The target is a bacterial four helix bundle protein.

Target sequence: MSTFNDYRNLEVWQRAMGIAKEIYCLTKSFPPSELYGLTSQMRRATVSIPANIAEGWGRRYTAEFIRFLRQANGSRTELETHLLLSAKIGLSKQERIQPLLTELHILGKRLLRLERTLKQKKNS

Starting binder sequence: SIKKLIRKFLKKGGKKAVKAIKKLFKELKDDSFDEITEKILVKALSAAYESPKASDRFADKLDKKIDSVESPEEFADAILDALDAVQVEMMFE

Computed backbone of the complex, before any changes:
Amino acid sequence: MSTFNDYRNLEVWQRAMGIAKEIYCLTKSFPPSELYGLTSQMRRATVSIPANIAEGWGRRYTAEFIRFLRQANGSRTELETHLLLSAKIGLSKQERIQPLLTELHILGKRLLRLERTLKQKKNS
Amino acid sequence: SIKKLIRKFLKKGGKKAVKAIKKLFKELKDDSFDEITEKILVKALSAAYESPKASDRFADKLDKKIDSVESPEEFADAILDALDAVQVEMMFE
């Protein structure tokens, strides 16, 4: 049986999972003093993005899916803030986080466009 | 035109469409259909290939958008919007 109509085939979910992988790679280099600081906060935020996408899909209702996509976007902007802070305080180099900032921006655009698609289906 | 050829190849469906699109992009140097756009289209077709129903719907939705595309960014958006729309439709089926 085809797996096409599975949350794992959503571009936004795949992109969020890729970002999460890179956040784990980045935060491996953070000093142990950040284990319960930015390391923990960034990993929690990045895991929350694909988790909310998947949960919204699993609810099988347009309004619920939109609600969870908005929660995913909230975690996206939280993660973006942590990334920027990590560079500002010297935990990361700007050049290292720039590709991640670009990916987060693209993800935000895709989340909004998916929400728009869901709203169009609801109204028609 | 290149849009017309893409349209024709989309109707083939599945692996045939993917092969034809890859060959077309390799032989063309059209700024409207850059390397990034090719990757997005091939990925979207590969995802839709798992279901003939999804493949047909994707081709139809992209076909309706392709004539208004004027840049690689607009093409990438059209491809991904079409894929999103198919996935949303099938989520409720």

Every structure described here, and every gain, loss or neutral effect, is a computational estimate rather than a measurement.

## Mutant 1: Gln87Met

Gln87, in the binder's fifth helix, rests against target Phe4 and Leu10 and hydrogen-bonds to the backbone of Asn9. Gln87Met increases predicted affinity, and this mutant becomes the current lead. Methionine gives up the hydrogen bond but contacts all three residues and reaches target Trp57. A flexible, nonpolar side chain plausibly suits this largely hydrophobic patch.

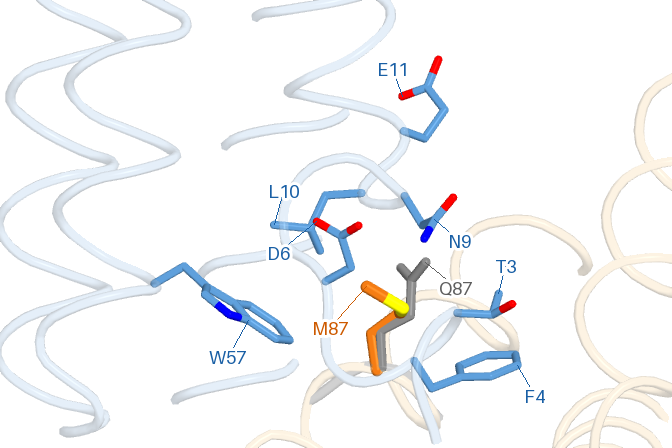
Gln87Met beside target Phe4, Asn9, Leu10 and Trp57, with the old side chain gray, the new one orange and target residues blue. Only one of the repeated predictions is pictured each time, with dashes for its possible hydrogen bonds; the text follows the consensus of the predictions, so the two can differ.

## Mutant 2: Ala48Leu and Asp84Thr

Binder Ala48, in the third helix, only grazes target Phe4, while Asp84, in the fifth, pairs with target Arg110 and touches Leu114. Together, Ala48Leu and Asp84Thr are predicted to be neutral, so neither is kept. Leu48 meets Phe4, and Thr84 retains Leu114 without the salt bridge. Either the changes offset each other or both matter little.

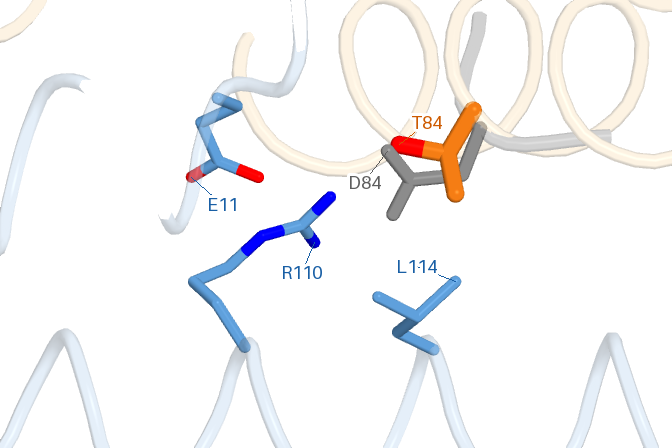
Asp84Thr with target Glu11, Arg110 and Leu114.

## Mutant 3: Leu83Arg

The binder's Leu83 lies against target Phe4. Predicted affinity is essentially unchanged by Leu83Arg, and the current lead stands. Arginine only brushes target Thr3 and Asn9, and the binder shifts, losing salt bridges to target Lys109 while binder Glu50 gains hydrogen bonds to the target's N-terminus. The rearrangement may compensate for the lost hydrophobic contact.

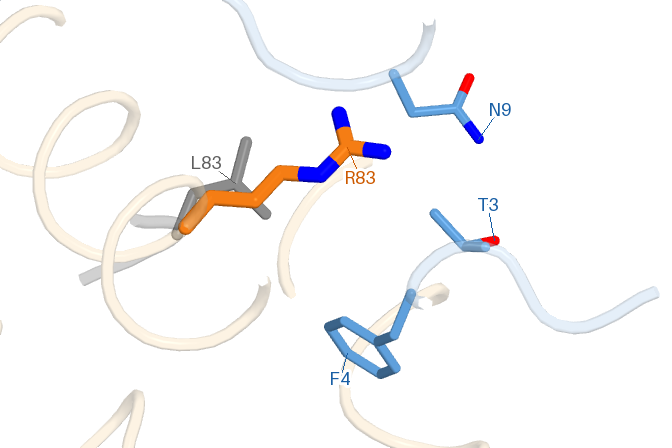
Leu83Arg with target Thr3, Phe4 and Asn9.

## Mutant 4: Asp84Trp and Ala85Gly

Binder Asp84 contacts target Arg110 and Leu114, and its neighbor Ala85 scarcely reaches target Thr117. With Asp84Trp and Ala85Gly, the design is a far poorer predicted binder and is dropped. No reliable bound arrangement emerges, so there are no new contacts to interpret. Tryptophan may be too bulky against the target helix, glycine may destabilize the binder's helix, or both.

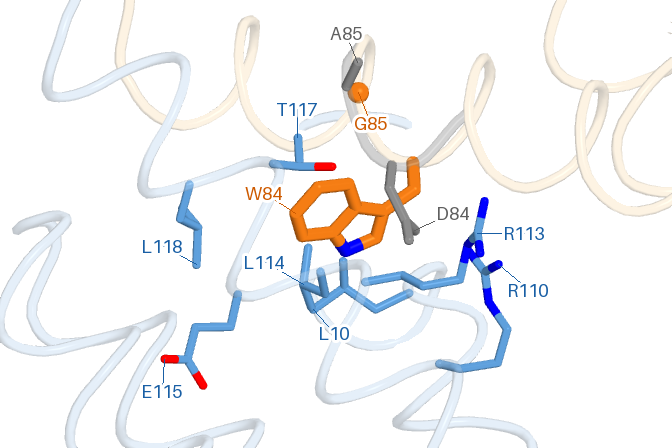
Asp84Trp and Ala85Gly laid onto the earlier design's pose, near target Arg110, Leu114 and Thr117.

## Mutant 5: Val88Ala

Val88, farther along the binder's fifth helix, sits against target Thr117, Leu118 and Lys121. Val88Ala is predicted to be harmless but brings no gain, so valine stays. Alanine keeps Leu118 and picks up target Phe65, suggesting that a smaller nonpolar residue can also settle here. The salt bridges to target Lys109 disappear again with no evident net cost.

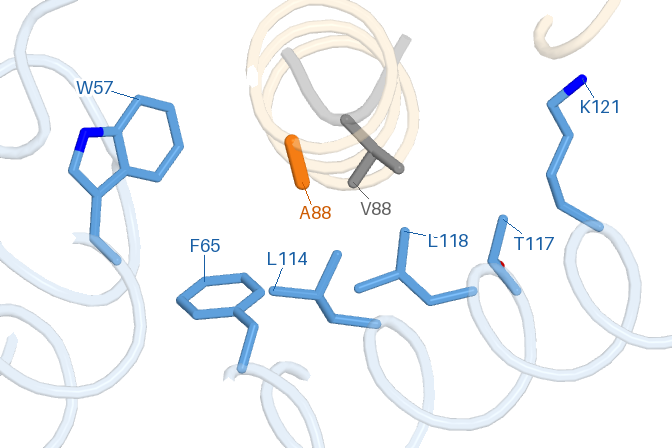
Val88Ala with target Phe65, Thr117, Leu118 and Lys121.

## Mutant 6: Ala44Gln and Asp84Asn

Ala44, in the binder's third helix, has no consistent partner, while binder Asp84 pairs with target Arg110 and touches Leu114. Combining Ala44Gln with Asp84Asn yields a better predicted binder, which takes over as the current lead.

Gln44 hydrogen-bonds to the backbone of target Asn9 and lies against Glu11. Asn84 keeps Leu114 without the salt bridge. Binder Thr37 also gains a hydrogen bond to target Arg15, and binder Ile36 meets target Glu103, though this leaves binder Asp34 near that like charge. Closer engagement of the third helix may explain the gain, but neither substitution is tested alone.

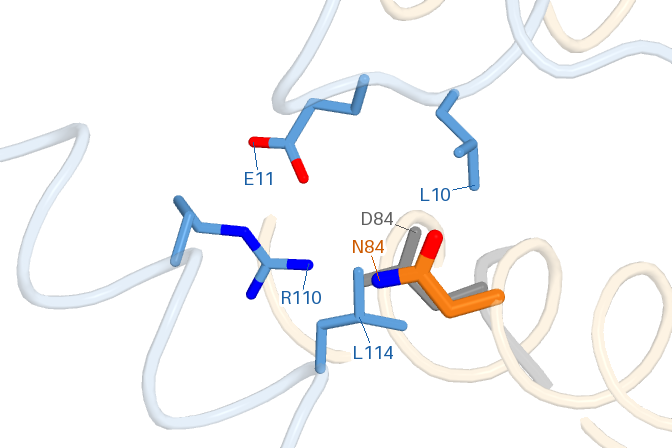
Asp84Asn with target Leu10, Glu11, Arg110 and Leu114.

## Mutant 7: Ala54Pro and Leu83His

Binder Ala54, in the fourth helix, and Leu83 both touch target Phe4. Predicted affinity decreases sharply with Ala54Pro and Leu83His, and both are discarded. Pro54 makes no lasting contact, His83 turns to target Asn9 and hydrogen-bonds to its backbone, and the binder shifts. Stripping nonpolar contacts from Phe4 is a plausible cause, as is helix distortion by proline. Since Leu83Arg is tolerated in mutant 3, losing the leucine may not be enough to explain it.

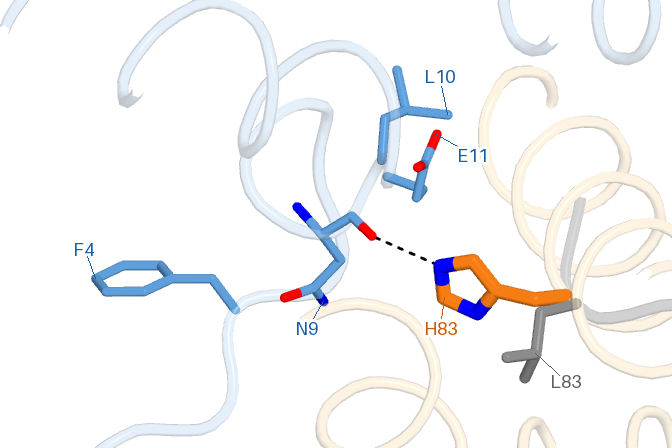
Leu83His with target Phe4, Asn9, Leu10 and Glu11.

## Mutant 8: Glu73Met and Glu93Lys

Glu73, in the binder's fifth helix, forms a salt bridge with target Lys109, whereas the terminal Glu93 has no regular contact. Glu73Met with Glu93Lys makes little difference by the score and is not adopted. Met73 finds no stable partner, and Lys93 only skims target Lys121. Both positions appear peripheral.

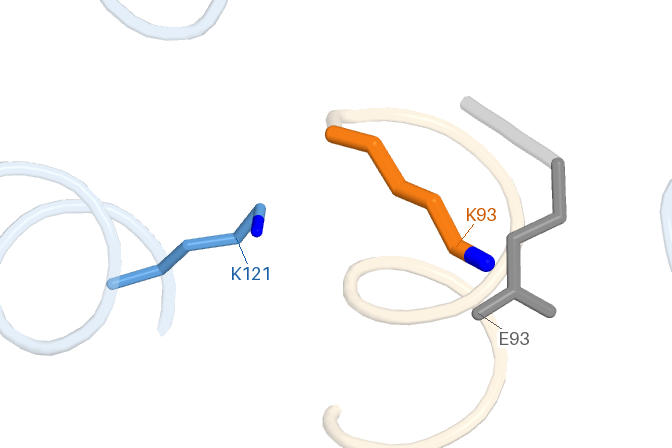
Glu93Lys near target Lys121, with the old binder laid onto the new pose.

## Mutant 9: Glu50Gln and Phe92Tyr

In the current lead, binder Glu50 has no persistent target contact, and Phe92, ending the fifth helix, lies along the target loop at Arg60, Tyr61 and Thr62. The predicted effect of Glu50Gln and Phe92Tyr is neutral, leaving the current lead in place. Gln50 remains unengaged. Tyr92 keeps Arg60 and hydrogen-bonds to the Tyr61 backbone, apparently an even trade for some packing.

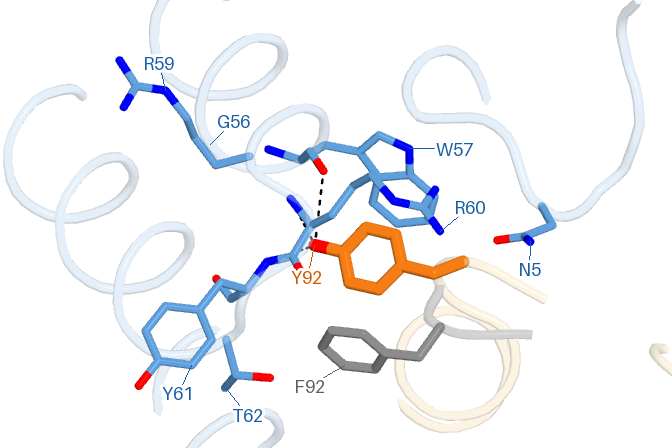
Phe92Tyr with target Arg60, Tyr61 and Thr62.

## Mutant 10: Asp34Thr and Met87Gln

Asp34, in a binder loop, sits near the similarly charged target Glu103, and binder Met87 contacts target Phe4, Asn9, Leu10 and Trp57. Asp34Thr and Met87Gln are jointly predicted to be beneficial, and this mutant becomes the current lead.

Thr34 touches and hydrogen-bonds to Glu103, replacing a likely repulsion. Binder Ile36 gains target Arg15 and Gly18, and binder Gln44 adds a hydrogen bond to target Gln14. The restored Gln87 recovers its bond to the Asn9 backbone. Because mutant 1 favors methionine there, Asp34Thr is the likelier source of the gain, although it is not isolated and the preference at 87 could depend on context.

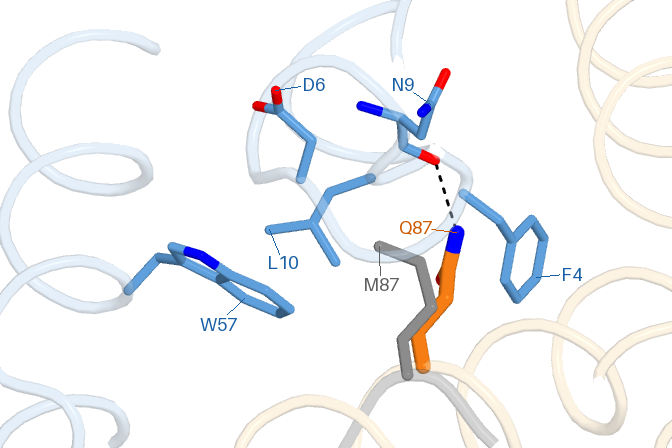
Met87Gln with target Phe4, Asn9, Leu10 and Trp57.

## Mutant 11: Ala48Trp and Gln87Trp

Binder Ala48 now touches target Phe4, while Gln87 contacts target Phe4, Leu10 and the Asn9 backbone. The mutant carrying Ala48Trp and Gln87Trp is inferior by the score and is set aside. Trp48 has no dependable contact. Trp87 keeps Leu10 and the Asn9 hydrogen bond but leaves Phe4, as do binder Leu83 and Val86. One or both large rings probably disrupt the fit around Phe4.

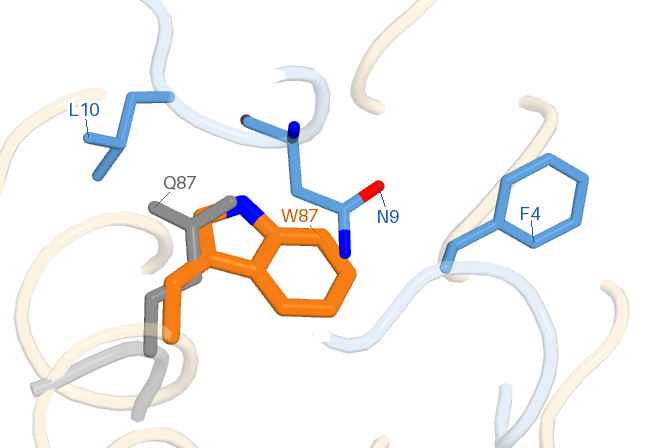
Gln87Trp with target Phe4, Asn9 and Leu10.

## Mutant 12: Met90Ile

Met90, near the end of the binder's fifth helix, touches target Phe4 and Asn5 and makes a backbone hydrogen bond to Asn5. Met90Ile leaves predicted affinity about level and is not retained. Isoleucine holds Phe4 but loses Asn5, suggesting that the hydrophobic contact is the more important one.

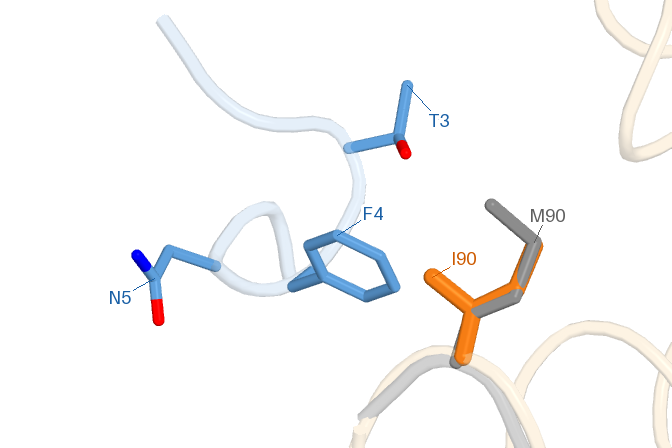
Met90Ile with target Thr3, Phe4 and Asn5.

## Mutant 13: Glu73Tyr

Binder Glu73 pairs with target Lys109. On its own, Glu73Tyr is predicted to be neutral, so the current lead keeps glutamate. Tyrosine forms no consistent contact. As with methionine in mutant 8, this salt bridge seems dispensable, perhaps because water competes for charges at the edge of an interface.

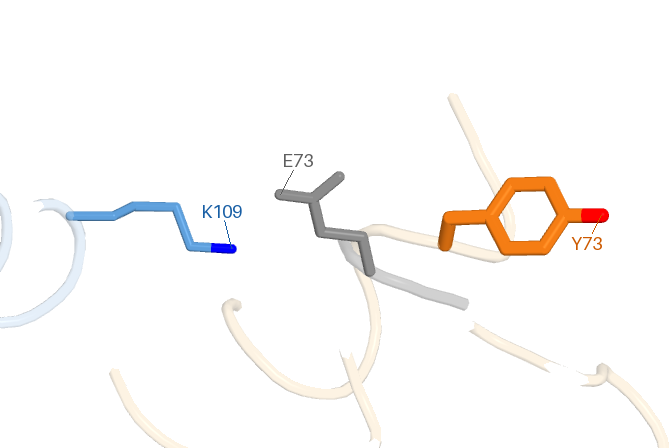
Glu73Tyr with target Lys109.

## Mutant 14: Ala48Leu

The methyl group of binder Ala48 rests on target Phe4. Ala48Leu alone produces neither a better nor a poorer predicted binder, and alanine remains. Leucine touches the same ring and gains no other partner, so there appears to be room for it but little reward.

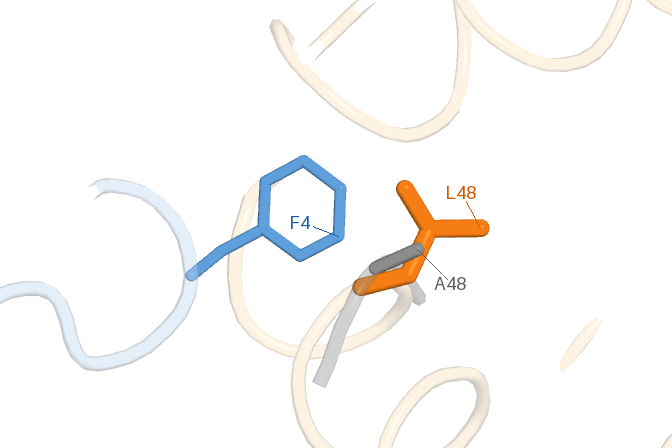
Ala48Leu with target Phe4.

## Mutant 15: Gln44Leu and Val69Ala

Binder Gln44 hydrogen-bonds to target Gln14 and the Asn9 backbone and touches Glu11, while Val69, in a binder loop, has no regular partner. Gln44Leu and Val69Ala are predicted to be harmless, without improving on the current lead, and are left out. Leu44 lies against Asn9 and Glu11, and Ala69 stays unengaged. Filling the space at 44 may therefore matter more than hydrogen bonding.

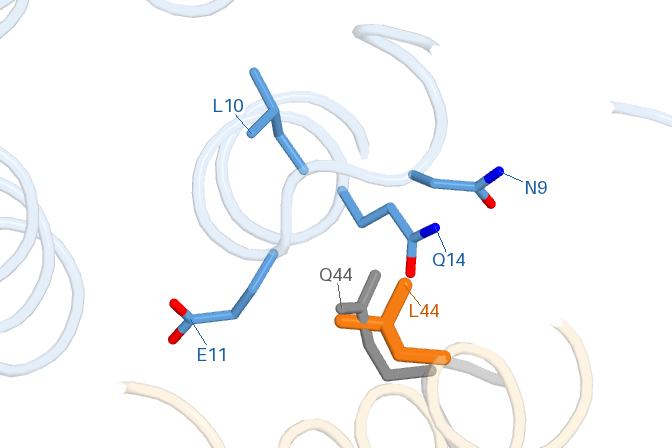
Gln44Leu with target Asn9, Glu11 and Gln14.

## Mutant 16: Gln44Ala and Leu83Ala

Binder Gln44 engages target Asn9, Glu11 and Gln14, and binder Leu83 sits on target Phe4. The pair Gln44Ala and Leu83Ala is predicted to be strongly deleterious and is rejected. Each alanine only grazes Phe4, while binder Thr34 loses target Glu103 and binder Ile36 loses target Arg15. Each position tolerates another sizeable residue in earlier mutants, so lost side-chain volume is a plausible cause, though the blame cannot be divided between them.

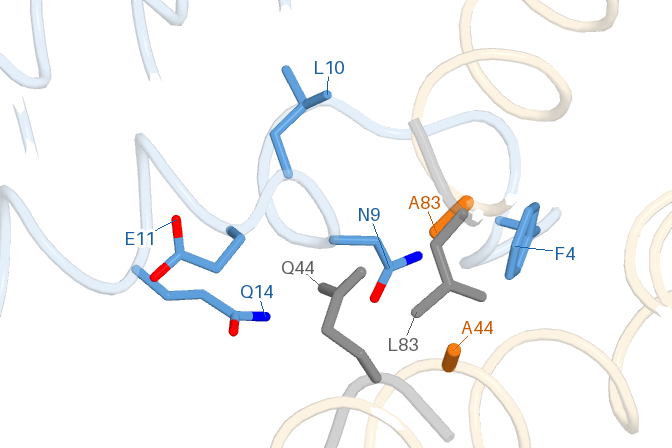
Gln44Ala and Leu83Ala with target Phe4, Asn9, Glu11 and Gln14.

## Mutant 17: Ala48Ile and Leu80Arg

Binder Ala48 touches target Phe4, and Leu80, in the fifth helix, lies against target Glu11 and Arg110. Ala48Ile with Leu80Arg gives a much poorer predicted binder, so the current lead is unchanged. Ile48 keeps Phe4, but Arg80 leaves Glu11 and puts its positive charge beside Arg110. Binder Thr34 again loses target Glu103. Charge repulsion is the likelier cause, given that leucine is tolerated at 48, but isoleucine is not tested separately.

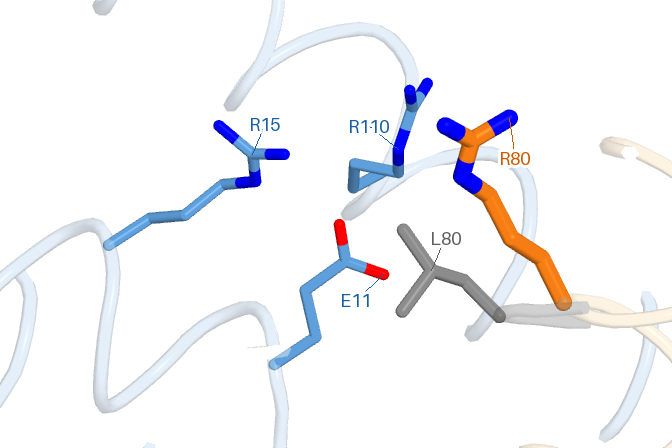
Leu80Arg with target Glu11, Arg15 and Arg110.

## The resulting design

The best design overall is mutant 10, which differs from the start by Asp34Thr, Ala44Gln and Asp84Asn. It is a far better predicted binder than the starting design, and its interface is modelled with confidence.

Final binder sequence: SIKKLIRKFLKKGGKKAVKAIKKLFKELKDDSFTEITEKILVKQLSAAYESPKASDRFADKLDKKIDSVESPEEFADAILDALNAVQVEMMFE

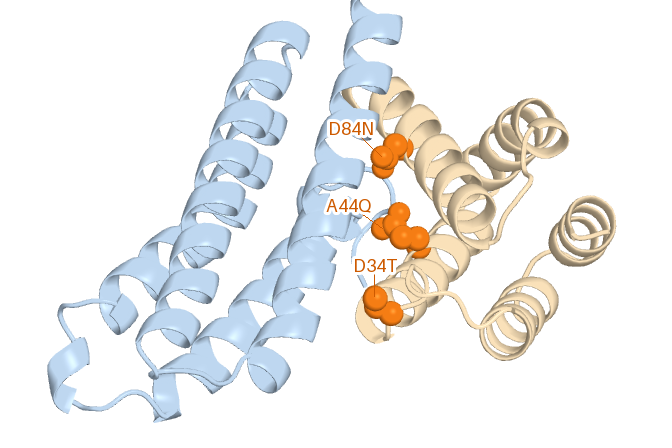
The final complex, with the target pale blue, the binder pale orange and side chains that differ from the start as orange spheres.

## What the predictions favor

The predictions favor a close, mostly nonpolar enclosure of target Phe4 by binder positions 48, 54, 83, 86, 87 and 90. Alanine or leucine serves at 48, methionine or isoleucine at 90, and glutamine or methionine at 87. Binder Val88, Met91 and Phe92 extend the interface over target Leu118, Trp57, Phe65 and Thr62, with alanine tolerated at 88 and tyrosine at 92.

Around the third helix, the favored pattern is an uncharged hydrogen-bonding residue at 34 facing target Glu103, Ile36 and Thr37 against target Arg15, and glutamine or leucine at 44 against target Asn9 and Glu11. On the fifth helix, it is leucine at 80 and a compact residue such as asparagine at 84, beside target Leu114. Binder Asp77 and Asp81 complement the target's basic patch at Arg110 and Arg113, though neither is varied, while the salt bridges from 73 and 84 appear optional.

The predictions argue against like charges facing target Glu103 or Arg110, and against shrinking 44 and 83 together. Tryptophan at 48, 84 or 87, proline at 54, histidine at 83 and glycine at 85 also warrant caution, although each appears only in a double mutant and may not be the harmful substitution.